Side chains at the interface of a minibinder and an FAD-binding oxidoreductase

The starting design is an 89-residue minibinder that lays its first and second helices against an FAD-binding oxidoreductase from Gammaproteobacteria. Every structure and every change in binding described here is computed, not measured.

The target sequence: MALLVLLLPNGFANTIELKPFTTDGCSLFPDGTLMQRTLWLACCESHDIAYWMGGTSKQRVEADLALKQCVADIGEPMVAELMLSGVRIGGTPFLPTQFRWGYGWPYPRGYEPLTAKEKQKASQLLRTFMQLKDSNKKVN

The starting binder: MTFKESLANSFLKFFRVIFPPFEEFYKEHPDSKESKEILSAFYYFVKKTLEILGYTMADVGLDFDPKDPEDMQKFLKALMDLNEELKKQ

This is the structural model for those sequences.
Amino acid sequence: MALLVLLLPNGFANTIELKPFTTDGCSLFPDGTLMQRTLWLACCESHDIAYWMGGTSKQRVEADLALKQCVADIGEPMVAELMLSGVRIGGTPFLPTQFRWGYGWPYPRGYEPLTAKEKQKASQLLRTFMQLKDSNKKVN
Amino acid sequence: MTFKESLANSFLKFFRVIFPPFEEFYKEHPDSKESKEILSAFYYFVKKTLEILGYTMADVGLDFDPKDPEDMQKFLKALMDLNEELKKQ
Repeated sequence: MALLVLLLPNGFANTIELKPFTTDGCSLFPDGTLMQRTLWLACCESHDIAYWMGGTSKQRVEADLALKQCVADIGEPMVAELMLSGVRIGGTPFLPTQFRWGYGWPYPRGYEPLTAKEKQKASQLLRTFMQLKDSNKKVN
Repeated sequence: MTFKESLANSFLKFFRVIFPPFEEFYKEHPDSKESKEILSAFYYFVKKTLEILGYTMADVGLDFDPKDPEDMQKFLKALMDLNEELKKQ
């Protein structure tokens, strides 16, 4: 009985091992300039949501290009190009870093697409994060 | 600190964090598509960093063709040499 359970296909397991969303802004990169220290922080936070969630290699390219566009739209096109090139290295799902594509999942995840249940779990965790963030602002 | 100084510091911090696990991955998977893709991404990251700092790849002796596999092996050697130099500090 116990040995047969260990051999069952993963499709019978409903455990979703996605960790709660966390973000540290622009990992290993400044969040802005000396005069505007958080100038592109929101761009990095949006990018972190995509990276935490993971998905296909096409989705990673789209997330990285969205980061570039976000920073370029602020008026920093050279920073945008540099940040794009940095995340193309540092975001690889094949190195066990804290900021890899799919960092919300146990390593390795690679480019495994999210199932419908996994997307629903990710949405639930993001709503929880936003609710906690709003509660912390009200305590101020 | 200027933006260029902040950028140079960020490059070294990034390199110290990312290159060692890449080197281990490369040693285990030297001919893999993943290793080649990461190395190519390193090339363009270095190139872009230098451009913002006011330098070219040629200025620092890294004028390699990123489409030439022999040149990319020379580039990898240069990164390994940088990593060894940073360990001495």

The binder covers a largely nonpolar surface. Its second helix, through Ala41, Phe42, Phe45, Lys48 and Ile52, follows the target's helical stretch from Met78 to Gly90. Its first helix, through Phe3, Leu7, Phe14, Val17, Ile18 and Phe25, meets both that stretch and the target loops carrying Leu28, Phe29, Phe94, Leu95 and Phe99. Each round makes one replacement in the binder and compares it with the reference, the best design so far.

What happens when we change Ser6 to Leu, in the first helix? The variant is predicted to bind much more tightly. Serine only grazes the target's Pro30, whereas leucine rests against both Pro30 and Leu34. The longer, nonpolar side chain probably buries loop surface that serine leaves open. This design becomes the reference.

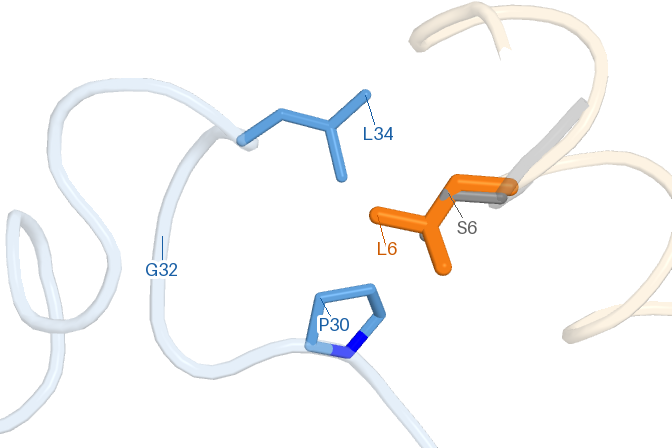
Ser6 to Leu, with the old side chain in gray, the new one in orange, and target residues Pro30, Gly32 and Leu34 in blue. The close-ups each come from a single predicted structure, whose polar contacts are dashed; the text follows the consensus of the predictions, so the two can differ.

How does Glu51 to Asp, in the second helix, compare? Predicted binding is about the same, so the reference stands. Glutamate just brushes the target's Met78, and aspartate, equally charged but shorter, makes no lasting contact. There seems to be little here to lose.

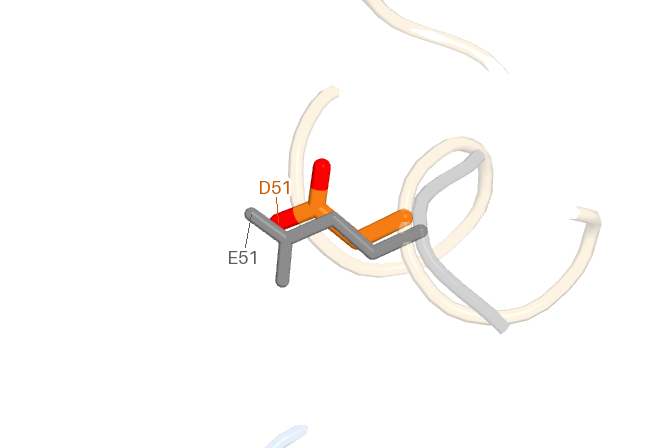
Glu51 to Asp, with no target residue near enough to be drawn.

What about Phe45 to Leu, on the same helix? It underperforms in silico and is set aside. Phenylalanine spans the target's Leu82, Ser85, Gly86 and Ile89, while leucine keeps only Ser85 and Ile89. Both are hydrophobic, so the likely difference is shape, with a flat ring covering more of the target helix.

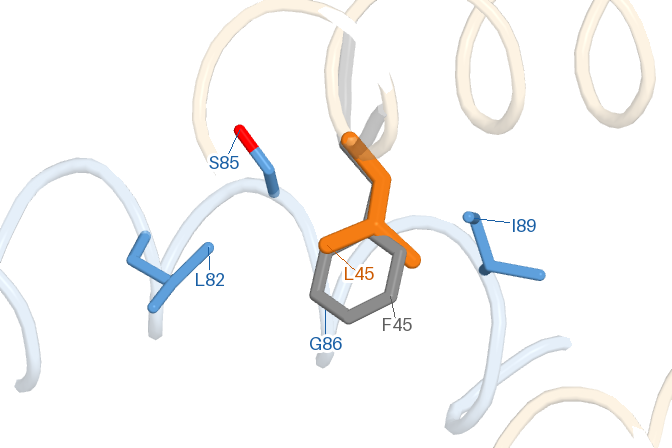
Phe45 to Leu, beside target residues Leu82, Ser85, Gly86 and Ile89.

Back in the first helix, what follows from Leu6 to Arg? This design is predicted to bind far more weakly. Leucine lies against the target's Pro30 and Leu34, but with arginine the binder cannot be placed reliably, leaving no new contacts to interpret. A charged group plausibly suits that nonpolar patch poorly. Leu6 stays.

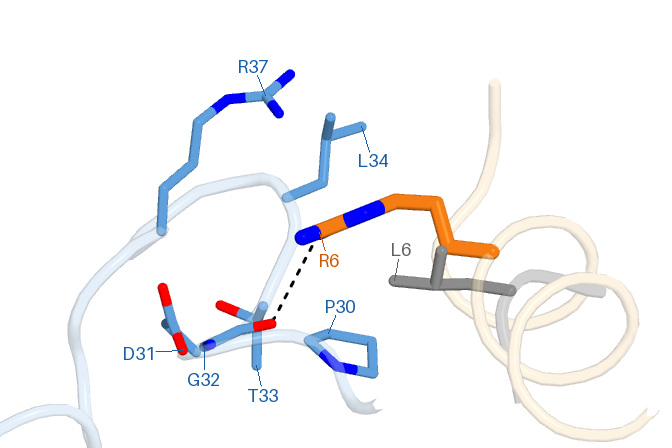
Leu6 to Arg, with target residues Pro30 through Leu34 and Arg37.

Further along that helix, what does Ile18 to His do? It outperforms the reference in silico and is carried forward. Isoleucine touches only the target's Phe99, and histidine adds Leu28, Ile89 and Gly90. Elsewhere, the binder's Phe3 loses target Val79 and its Phe14 loses target Gly90. Filling the space between the target's loops and helix appears to outweigh those losses.

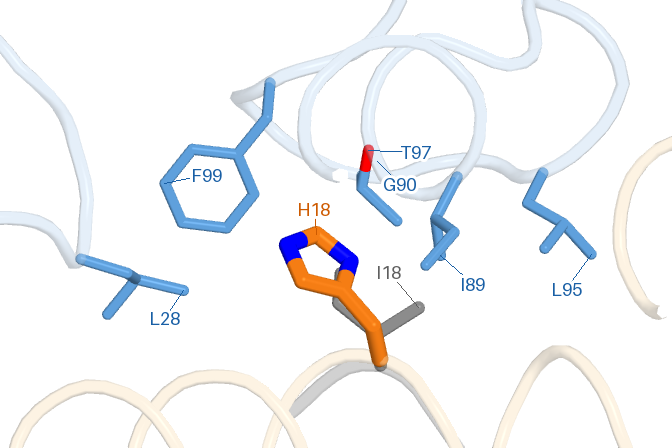
Ile18 to His, among target residues Leu28, Ile89, Gly90, Leu95, Thr97 and Phe99.

What would you expect of Phe25 to Asp, late in the first helix? Predicted binding is much weaker, and Phe25 is kept. The ring leans on the target's Leu95, whereas aspartate finds no stable partner. A short, charged side chain presumably cannot replace that hydrophobic cover.

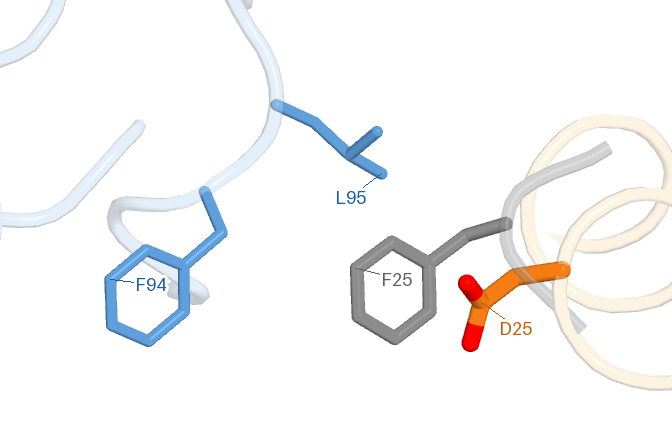
Phe25 to Asp, near target residues Phe94 and Leu95.

And Phe14 to Trp, in the middle of that helix? The variant underperforms by a wide margin in silico and is dropped. Phenylalanine fits against the target's Leu28, Gly86 and Ile89, while tryptophan yields no trustworthy model of the complex. The larger ring may crowd a snug site, though there are no dependable contacts to confirm it.

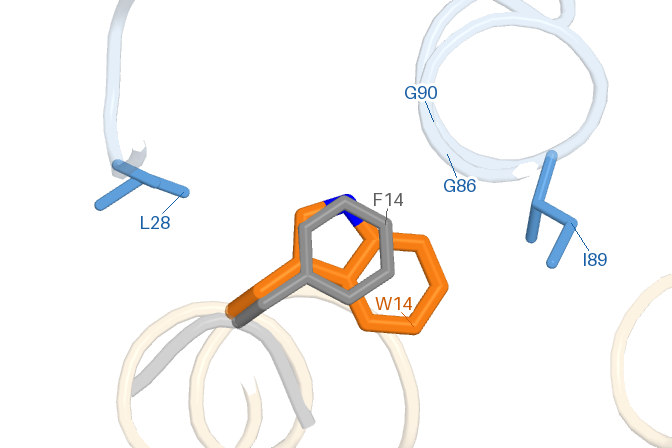
Phe14 to Trp, with target residues Leu28, Gly86, Ile89 and Gly90.

How does the second helix take Tyr44 to Phe? Computed binding is essentially unchanged, and the reference keeps tyrosine. Either ring merely skims the target's Ser85, which suggests that the tyrosine hydroxyl contributes little.

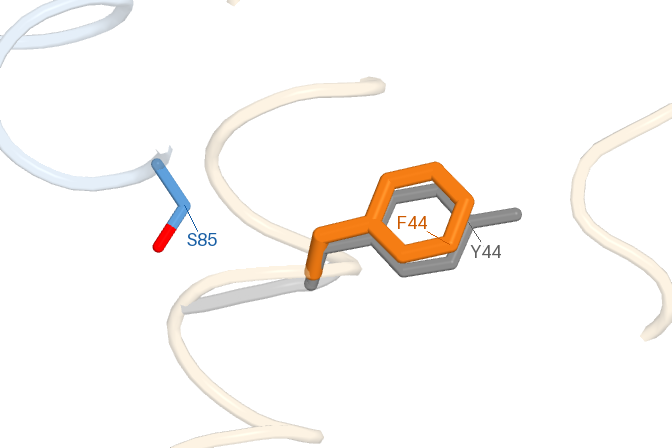
Tyr44 to Phe, next to the target's Ser85.

What comes of His18 to Leu, in the first helix? The two designs are about level in silico, so His18 remains. Leucine meets the same target residues as histidine: Leu28, Ile89, Gly90 and Phe99. Shape may therefore matter more than polarity here, since both branch farther from the backbone than isoleucine does.

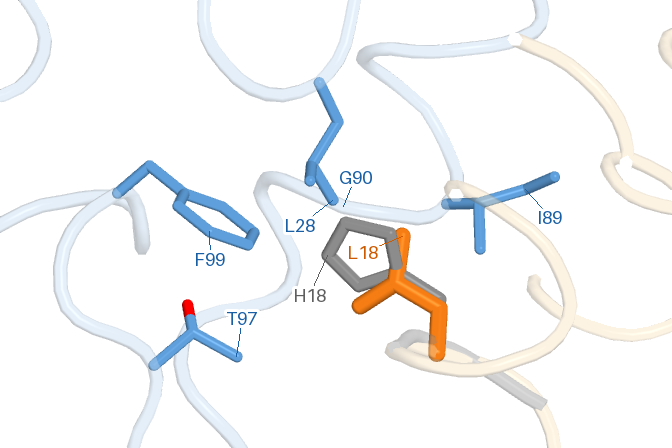
His18 to Leu, among target residues Leu28, Ile89, Gly90, Thr97 and Phe99.

One position earlier, how does Val17 to Glu fare? It is predicted to bind much more weakly, and valine stays. Both side chains sit against the target's Leu28, so the contacts alone do not explain the result. One possibility is the cost of drawing a carboxylate out of water to lie beside a leucine.

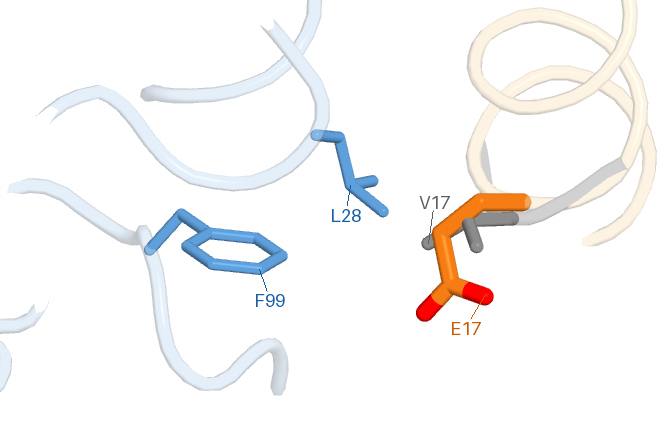
Val17 to Glu, beside target residues Leu28 and Phe99.

Near the start of the binder, what is the effect of Phe3 to Asn? This replacement underperforms in silico and is not kept. Phenylalanine contacts the target's Thr33 and Trp40. Asparagine keeps Thr33 but trades Trp40 for Leu34, forming a hydrogen bond to that residue's backbone. The new bond apparently does not repay the lost aromatic packing.

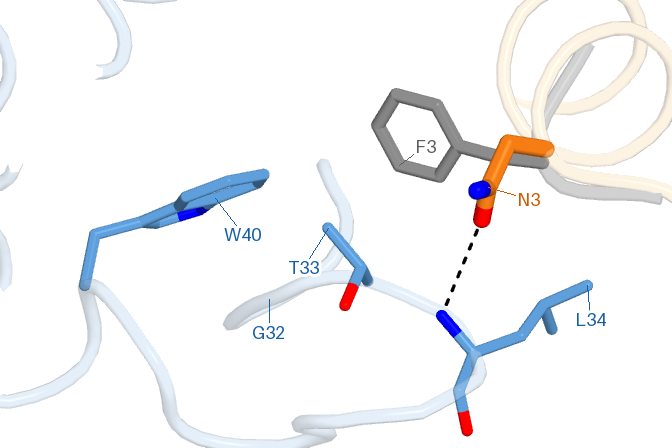
Phe3 to Asn, with target residues Gly32, Thr33, Leu34 and Trp40.

Returning to the second helix, what does Phe45 to Ser give? The design is predicted to bind more weakly, and the reference holds. The ring's packing along the target helix dwindles to glancing contact with Leu82, Ser85 and Ile89. The binder's Phe3 regains target Val79, but its His18 loses target Leu28. Serine is probably too small to cover this surface.

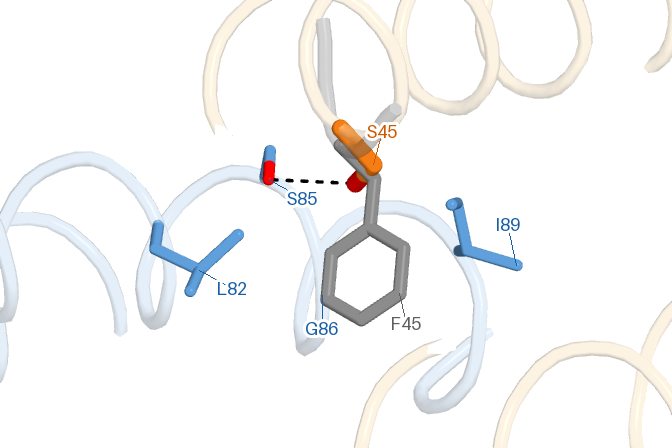
Phe45 to Ser, facing target residues Leu82, Ser85, Gly86 and Ile89.

Next door, where does Tyr44 to Asn land? It underperforms the reference in silico, so tyrosine is retained. Old and new side chains alike scarcely reach the target's Ser85, and the binder's Phe3 even picks up target Val79, so the contacts offer no explanation. Because phenylalanine is tolerated here, a ring may help support the binder's own fold.

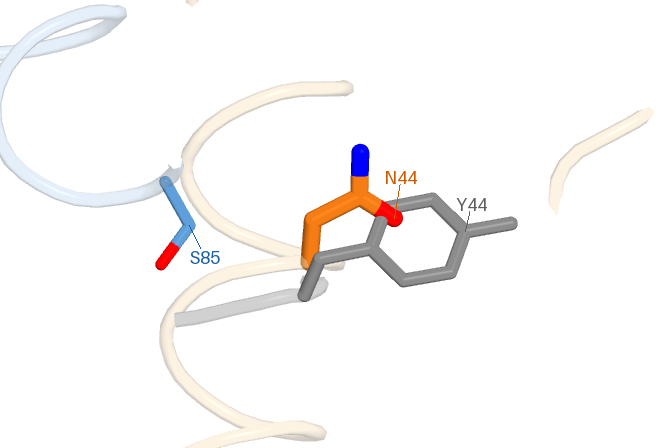
Tyr44 to Asn, next to the target's Ser85.

What do you make of Phe45 to Trp? This round leaves predicted binding about where it was, and the reference with it. Tryptophan holds the target's Leu82 and Ile89 but gives up Ser85 and Gly86, while the binder's Met1 gains target Leu34. A larger ring seems to be accommodated without net benefit.

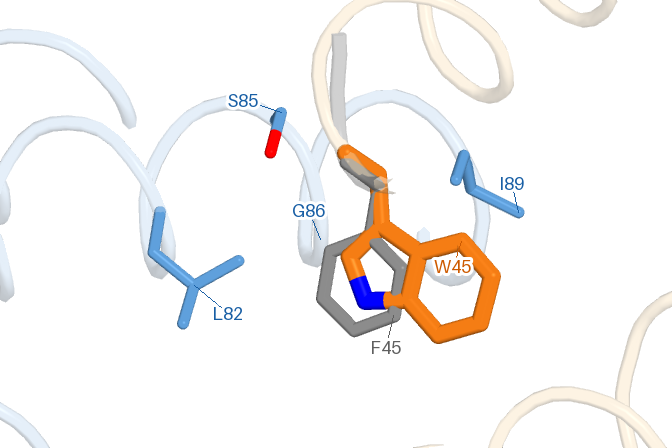
Phe45 to Trp, alongside target residues Leu82, Ser85, Gly86 and Ile89.

One turn earlier in the second helix, how does Phe42 to Val turn out? It is predicted to bind far more weakly, so the reference keeps Phe42. The ring presses against the target's Ile89, whereas with valine the binder's position on the target becomes too uncertain to read contacts from. The shorter side chain may leave a gap beside Ile89 or unsettle the binder's own helices.

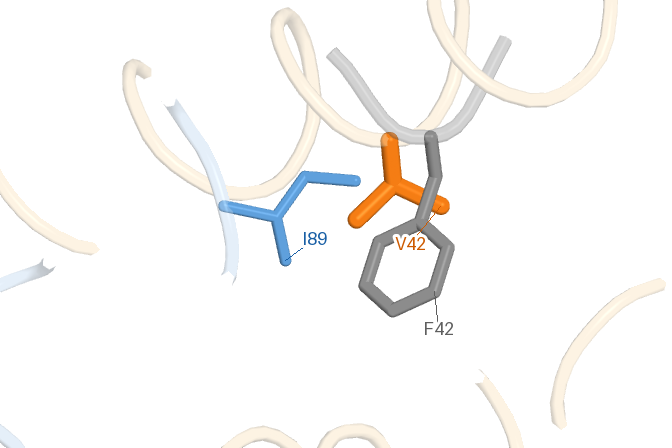
Phe42 to Val, beside the target's Ile89.

What of Phe45 to His, on the same helix? The variant is predicted to bind more tightly and becomes the reference. Histidine preserves the packing against the target's Leu82, Ser85, Gly86 and Ile89, and adds hydrogen bonds to Ser85 and the backbone of Gly86. Meanwhile the binder's Phe3 recovers target Val79, and its His18 lets go of target Leu28 and Ile89. The gain plausibly comes from adding polar bonds while keeping a ring's coverage.

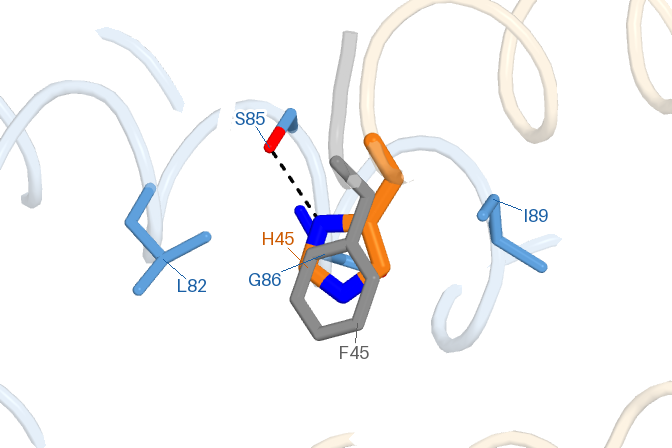
Phe45 to His, with target residues Leu82, Ser85, Gly86 and Ile89.

The best design overall carries three replacements: Ser6 to Leu, Ile18 to His and Phe45 to His. It is predicted to bind much more tightly than the start, and its interface is modelled with confidence.

The final binder: MTFKELLANSFLKFFRVHFPPFEEFYKEHPDSKESKEILSAFYYHVKKTLEILGYTMADVGLDFDPKDPEDMQKFLKALMDLNEELKKQ

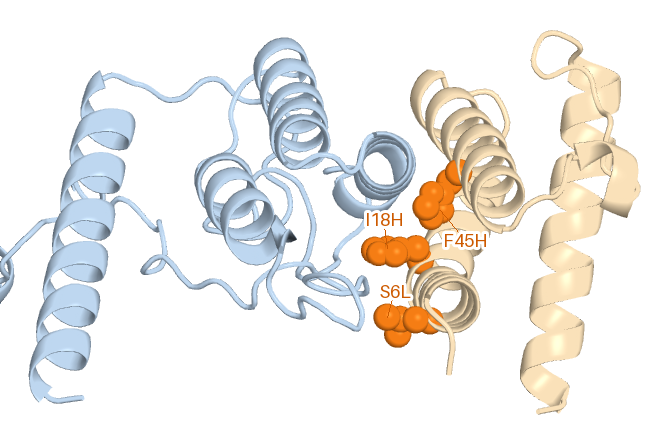
The whole final complex, with the target in pale blue, the binder in pale orange, and the binder's Leu6, His18 and His45 as orange spheres.

So what does this target want from a binder? Along the binder's first helix, the predictions favor nonpolar cover: Phe3 on target Trp40, Leu6 on target Pro30, Phe14 on target Gly86 and Ile89, Val17 on target Leu28 and Phe25 on target Leu95. At position 18, histidine and leucine serve about equally well, both reaching the target's Gly90 and Phe99. On the second helix, the predictions favor Phe42 against target Ile89 and rings at positions 44 and 45. Of the side chains tried at 45, histidine does best, probably because it both covers the target helix and hydrogen bonds to it.

The same predictions argue most strongly against the charged residues tried at binder positions 6, 17 and 25, the bulk of tryptophan at 14, and the smaller valine at 42. They also disfavor asparagine at 3 or 44, and leucine or serine at 45. Polar groups seem to help on this surface when they come with close packing, and to cost when they replace it.